Side-chain replacements in a minibinder against a clostridial Rrf2 family protein

The binder covers a largely hydrophobic, mostly helical surface on an Rrf2 family protein from Clostridia, together with the target's N-terminus and nearby loop residues. The binder itself is two helices joined by a short loop. All structures and effects described here are predictions from a structural model, plausible but not verified by measurement.

Target sequence: MKISTKGRYALEIVTDLAVHSDREHPESLKAVSLRRGLSEKYLERIVRELKTAGILNSSRGAKGGYWIEKSPESLTVKDTLRAVEGEMAPVECLTTVKECGIDCSKCPTRETWGVMWEIILQTMEDVTISDLVKRAMENAGSIKTEYGRMS

Starting binder sequence: SEKKEKEKEFEEMVKEAYESLRALAEEIKNAPSLEELFDKMDEALELKEKYSKKLFKFAEEYLQ

A model of the two together, with the target as the first chain:
Amino acid sequence: MKISTKGRYALEIVTDLAVHSDREHPESLKAVSLRRGLSEKYLERIVRELKTAGILNSSRGAKGGYWIEKSPESLTVKDTLRAVEGEMAPVECLTTVKECGIDCSKCPTRETWGVMWEIILQTMEDVTISDLVKRAMENAGSIKTEYGRMS
Amino acid sequence: SEKKEKEKEFEEMVKEAYESLRALAEEIKNAPSLEELFDKMDEALELKEKYSKKLFKFAEEYLQ
Repeated sequence: MKISTKGRYALEIVTDLAVHSDREHPESLKAVSLRRGLSEKYLERIVRELKTAGILNSSRGAKGGYWIEKSPESLTVKDTLRAVEGEMAPVECLTTVKECGIDCSKCPTRETWGVMWEIILQTMEDVTISDLVKRAMENAGSIKTEYGRMS
Repeated sequence: SEKKEKEKEFEEMVKEAYESLRALAEEIKNAPSLEELFDKMDEALELKEKYSKKLFKFAEEYLQ
């Protein structure tokens, strides 16, 4: 099982907009498309879901575009993935009760796995978009202040 | 006893899975790029699937 393409792109889009936009300097989907190598039509679909979740917002007009409504310092990986993939459920039994013969309410595997998976869920809740932005800028080999966001 | 020995085996299997997931969680927390973040998350999902099957099979055999 893998993280979906939609989930991956949602994080790329949100991270990109955190660097290149704010409420006073909205970013165009065309600019995001060129930087990320994603089609504008595919971006429109993902951005619509992110807007519905309250993560992004937009304005119209010549100076219009998109920005992150939630602060990148409080917006998490988990929040972003949930917005486009739905709820990331706790661990559940891979088989039905009939197949294993164990009452699911008393299955030690289900409770134990739920605790173990919670470690990963909590970690995704601990990583913010701000963290990802900082890491991306350091890995790009240059430290840019808000240059790309201020124009 | 045999039941107590099986419970010990189950607990050891859970500990192994837990330690592996904790290691992956630390790698996710400190991933230097989105690509590495996703690779480690994919590993965690694969580990989830692997150990879910392994623990289920063990529990099925133990609880007969």

Each candidate is built on the best design so far, initially the starting binder, and its replacements are carried forward only where stated.

The first candidate is E60->D in the binder's second helix, where E60 only grazes target C100 and I102. With this replacement, the binder is predicted to bind much as before. The shorter aspartate makes no lasting contact with the target, and the similar outcome suggests that the glutamate contributes little.

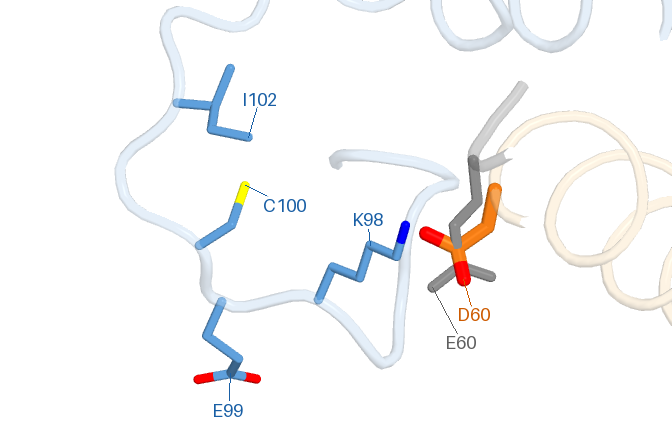
E60->D near target E99, C100 and I102, with the old side chain gray, the new one orange and target residues blue. In every panel, a dashed line is a polar contact in that particular model; the text goes by what most predictions agree on, which may be fewer bonds.

N30->D changes the end of the first helix, where N30 brushes target R135. Predicted binding holds steady. The aspartate also just brushes R135, forming no salt bridge despite the opposite charges.

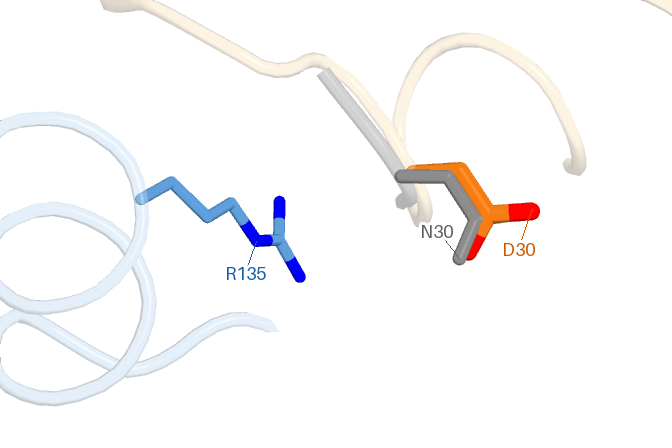
N30->D beside target R135.

L21->Y + A25->V alters the first helix, where L21 rests on target W113, M116 and I120, and A25 on target T123. In this variant, the modelled interaction is weakened. No reliable bound arrangement emerges. Both side chains grow, so crowding is plausible, but neither can be singled out.

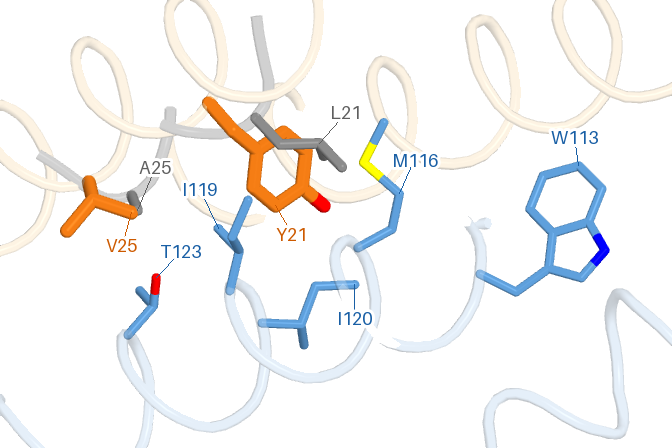
L21->Y + A25->V with target W113, M116, I120 and T123.

F56->H + E60->K lies late in the second helix, where F56 sits against target C100 and E60 grazes target C100 and I102. In the computed complex, this variant binds far more favorably than the best design so far. H56 meets target C100 and W113, while K60 settles against C100 and I102. The added packing may explain the gain, though the two contributions cannot be separated. Both replacements are carried forward.

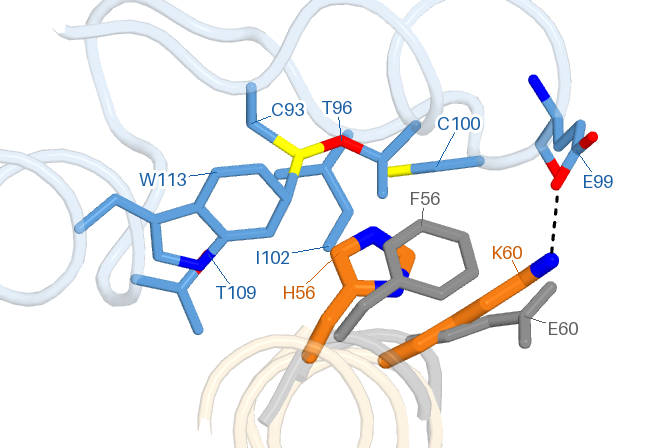
F56->H + E60->K with target C100, I102 and W113.

K29->E + L37->S flanks the binder's loop. K29 touches target T123, forms a salt bridge with target D126 and has a backbone hydrogen bond to target R135; L37 lightly touches target V77, V127 and L132. With this pair, the binder is expected to bind far less avidly. E29 keeps the backbone bond but puts negative charge beside D126, and S37 hydrogen bonds to R135. Binder L34 and M41 also lose contacts. Repulsion and poorer hydrophobic packing could both contribute.

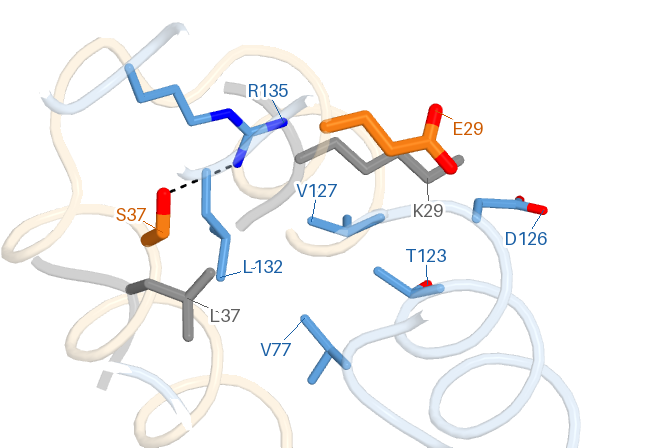
K29->E + L37->S with target V77, D126, L132 and R135.

M41->Q + E49->F changes the second helix, where M41 lies against target I3, V77 and M124, and E49 hydrogen bonds to the backbone of target M1. Predicted binding deteriorates. Q41 retains only I3, and F49 trades the hydrogen bond for contact with target L94. A polar amide probably suits the nonpolar site poorly, although the lost bond may also matter.

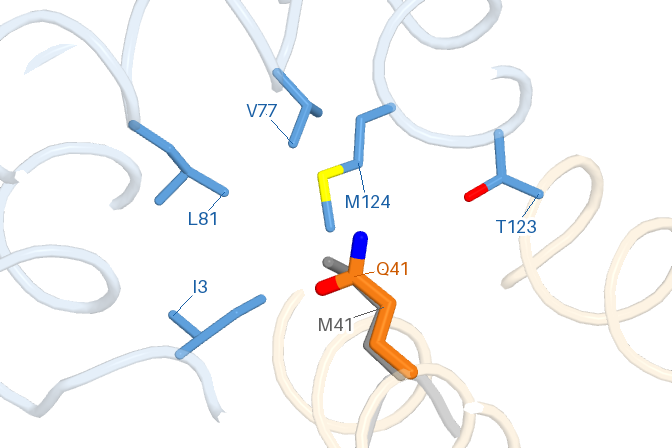
M41->Q with target I3, V77, L81 and M124.

A44->V enlarges a second-helix residue that just reaches target I120. The modelled interaction is weakened. Valine packs against I120, but binder L21 loses that same residue, and binder Y51 and K60 lose target M116 and C100, respectively. The extra bulk may shift the binder away from its other contacts.

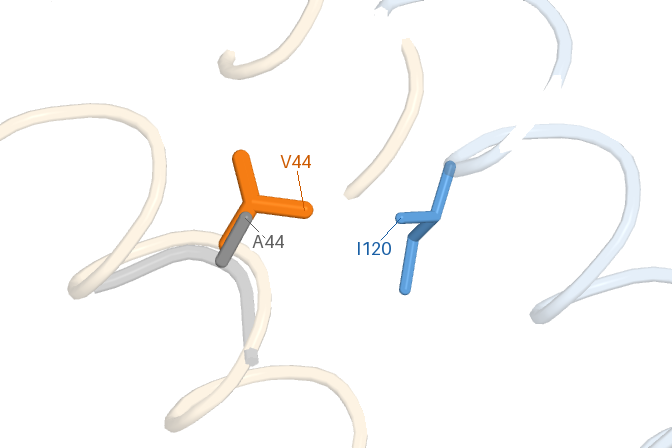
A44->V beside target I120.

L63->E lies in the binder's C-terminal tail, where L63 has no lasting target contact. In the computed complex, this variant binds far less favorably. E63 has no lasting contact either, and packing shifts elsewhere, with losses at binder F10, Y18 and L21 and gains at A17, L37 and L45. Local contacts do not explain the result.

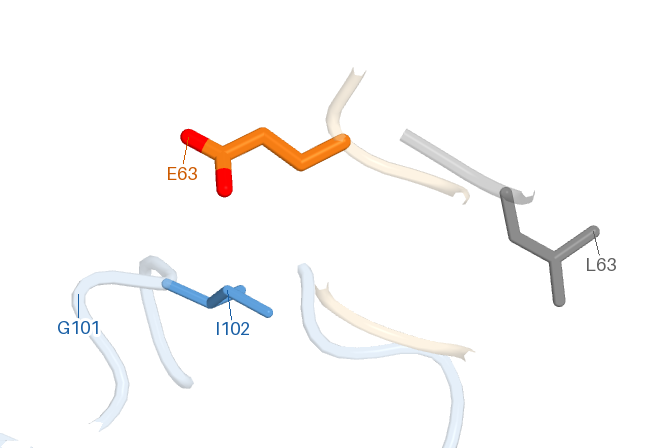
L63->E near target G101 and I102, with the old binder laid onto the new pose.

D42->W + K48->R replaces two charged residues of the second helix. D42 touches target K2, hydrogen bonds to the backbone of target I3 and forms a salt bridge with target R8; K48 lies along target M116, W117 and I120. With both changes, the binder is expected to bind about as before. W42 merely grazes I3, while R48 keeps the lysine's contacts, adds target W113 and hydrogen bonds to its backbone. The effects may cancel, or both may be small.

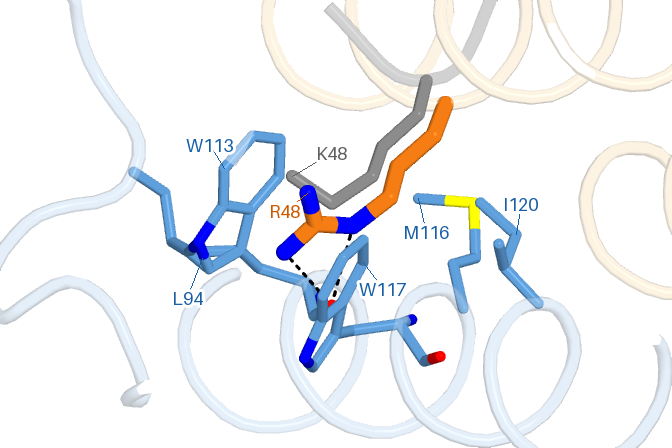
K48->R with target W113, M116, W117 and I120.

Y18->H changes a first-helix ring resting on target T112, V115 and M116. Predicted binding holds steady. Histidine keeps T112 and V115 and adds a hydrogen bond to T112, perhaps offsetting the loss of M116.

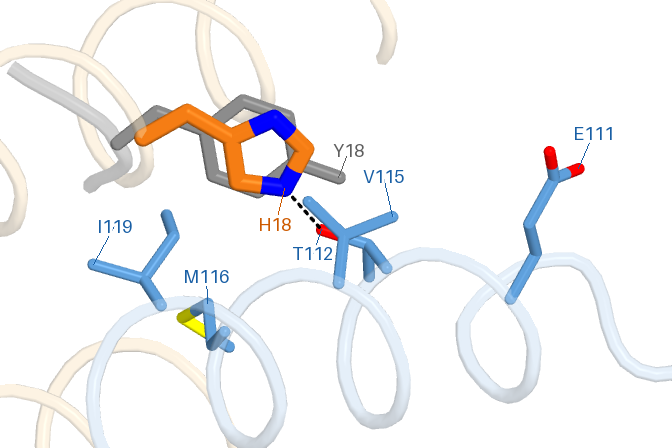
Y18->H with target T112, V115 and M116.

D42->S shortens the aspartate that engages target K2, I3 and R8. The modelled interaction is preserved. Serine only skims I3, so the aspartate's salt bridge and hydrogen bond appear to bring little net benefit, possibly because water competes for them.

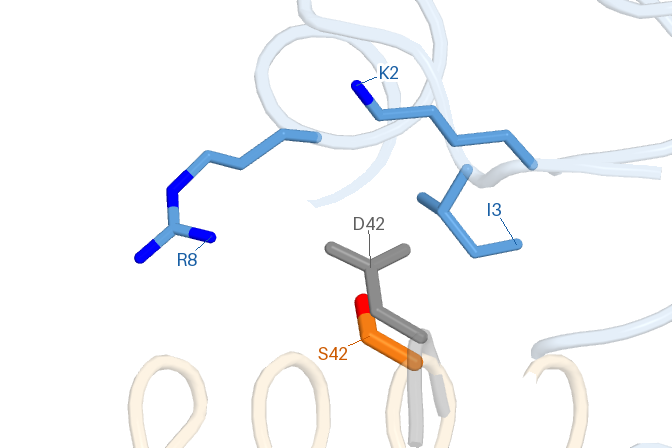
D42->S with target K2, I3 and R8.

A17->M lengthens a first-helix residue in marginal contact with target M116. In the computed complex, this variant binds less favorably. Methionine reaches target T112 and M116, but binder F10, Y18 and L21 lose target P108, M116 and I120, respectively. Despite new second-helix contacts, the larger side chain seems to displace useful packing.

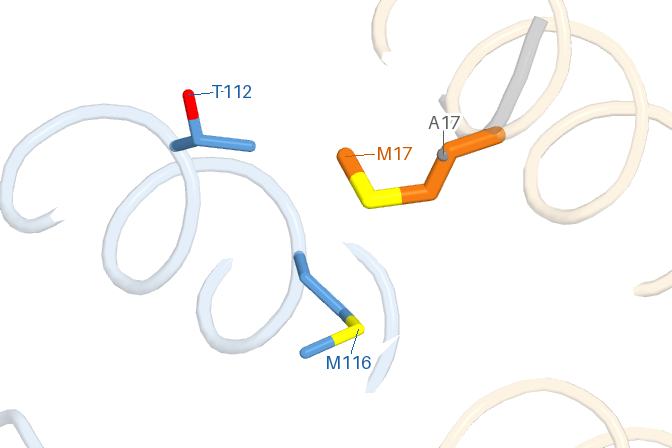
A17->M with target T112 and M116.

F38->D + L45->W alters the second helix, where F38 covers target R8 and L11, and L45 meets target M1, K2, I3 and I120. With this pair, the binder is predicted to bind far less avidly. D38 gains a salt bridge with R8 but loses L11; W45 gains target W117 but loses I3 and I120. Lost hydrophobic fit at either position could be responsible.

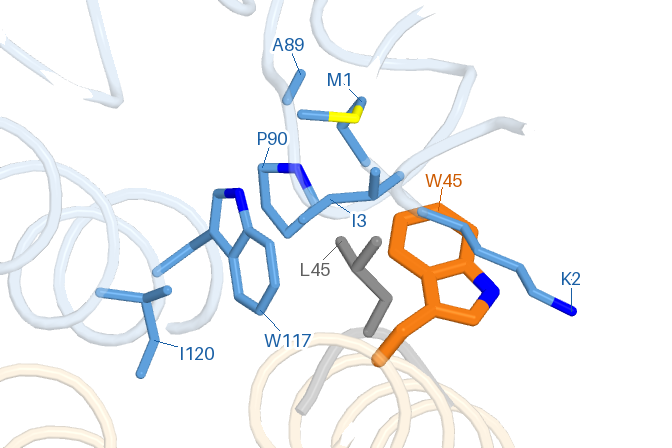
L45->W with target M1, K2, I3, W117 and I120.

L21->M + L45->P changes a leucine in each helix. L21 now touches target M116, I119 and I120, and L45 touches the target's first three residues and I120. Predicted binding deteriorates. M21 keeps all the leucine's partners, whereas P45 keeps only target M1, and binder K29 loses its salt bridge. Proline's tendency to disrupt helices makes it the likelier cause, though it is not tested alone.

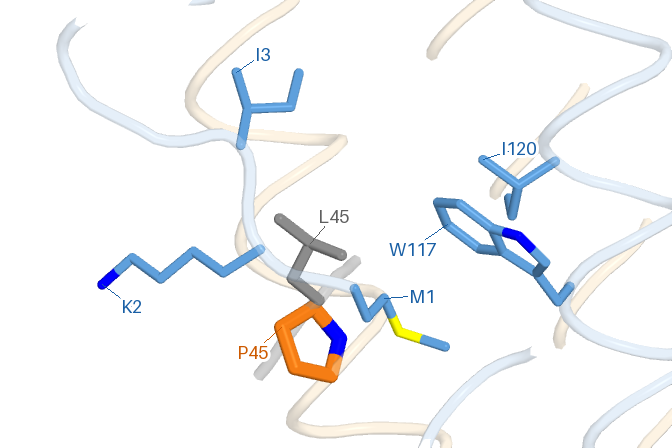
L45->P with target M1, K2, I3 and I120.

L21->K replaces the leucine lying on target M116, I119 and I120. The modelled interaction is greatly weakened. The binder has no dependable placement, probably because burying a charge against this nonpolar patch is costly.

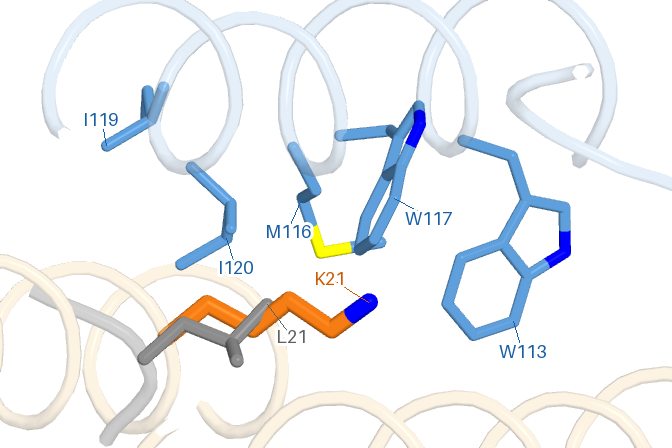
L21->K with target M116, I119 and I120.

A31->S sits in the binder's connecting loop, where A31 has a backbone hydrogen bond to target R135. In the computed complex, this variant binds about as favorably as the best design so far. Serine keeps the bond, as expected for a contact that does not use the side chain.

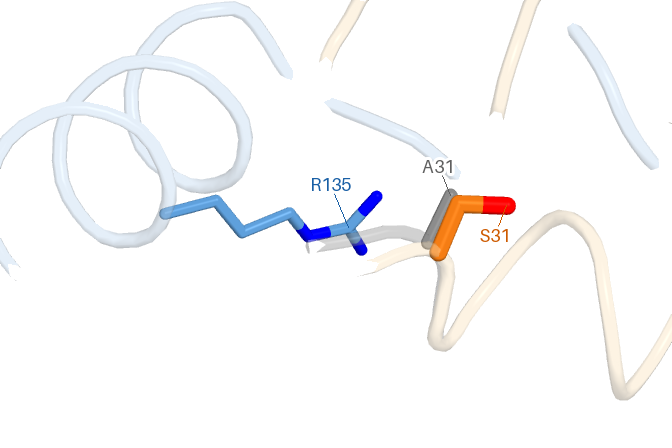
A31->S beside target R135.

K48->F replaces the second-helix lysine stretched along target M116, W117 and I120. With this replacement, the binder is predicted to bind more avidly. Phenylalanine retains those partners and adds target P90 and W113, while binder L45 regains target W117. An uncharged ring probably suits this aromatic, nonpolar site better than lysine or arginine does. The replacement is carried forward.

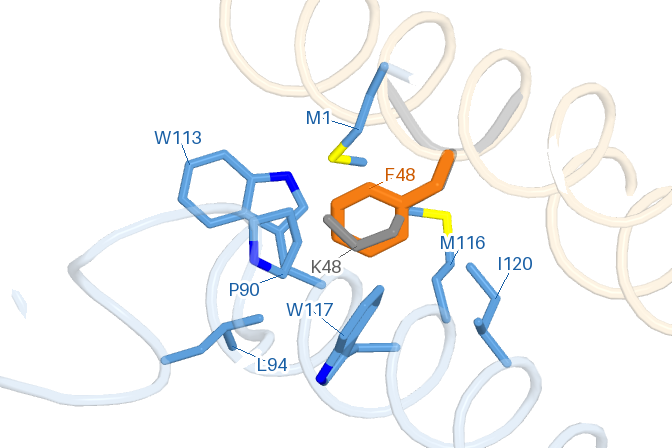
K48->F with target P90, W113, M116, W117 and I120.

The best design overall carries K48->F + F56->H + E60->K. It has a confidently modelled interface and is predicted to bind far better than the starting binder.

Final binder sequence: SEKKEKEKEFEEMVKEAYESLRALAEEIKNAPSLEELFDKMDEALELFEKYSKKLHKFAKEYLQ

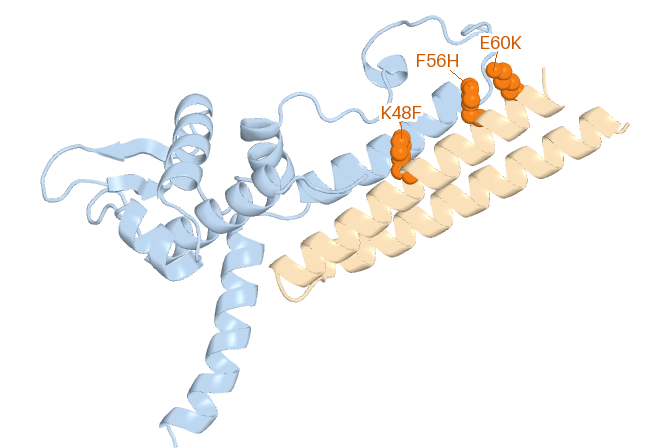
The final complex, with the target pale blue, the binder pale orange and the side chains of K48->F + F56->H + E60->K as orange spheres.

The predictions favor a binder that covers the target helix around W113, M116, W117 and I120 with well-fitted nonpolar side chains, notably leucine at binder position 21 and phenylalanine at 48. They favor binder H56 and K60 together, near target I102 and W113. Paired replacements also suggest, less directly, keeping binder F38, M41 and L45 against the target's N-terminal region, and binder K29 opposite target D126. Binder positions 18, 30, 31 and 42 tolerate the replacements tried.

The predictions disfavor extra bulk at binder A17 and A44, lysine at 21 and, for unclear reasons, glutamate at 63. The paired changes also caution against an acid facing target D126, polar residues at binder positions 37, 38 and 41, and proline or tryptophan at 45.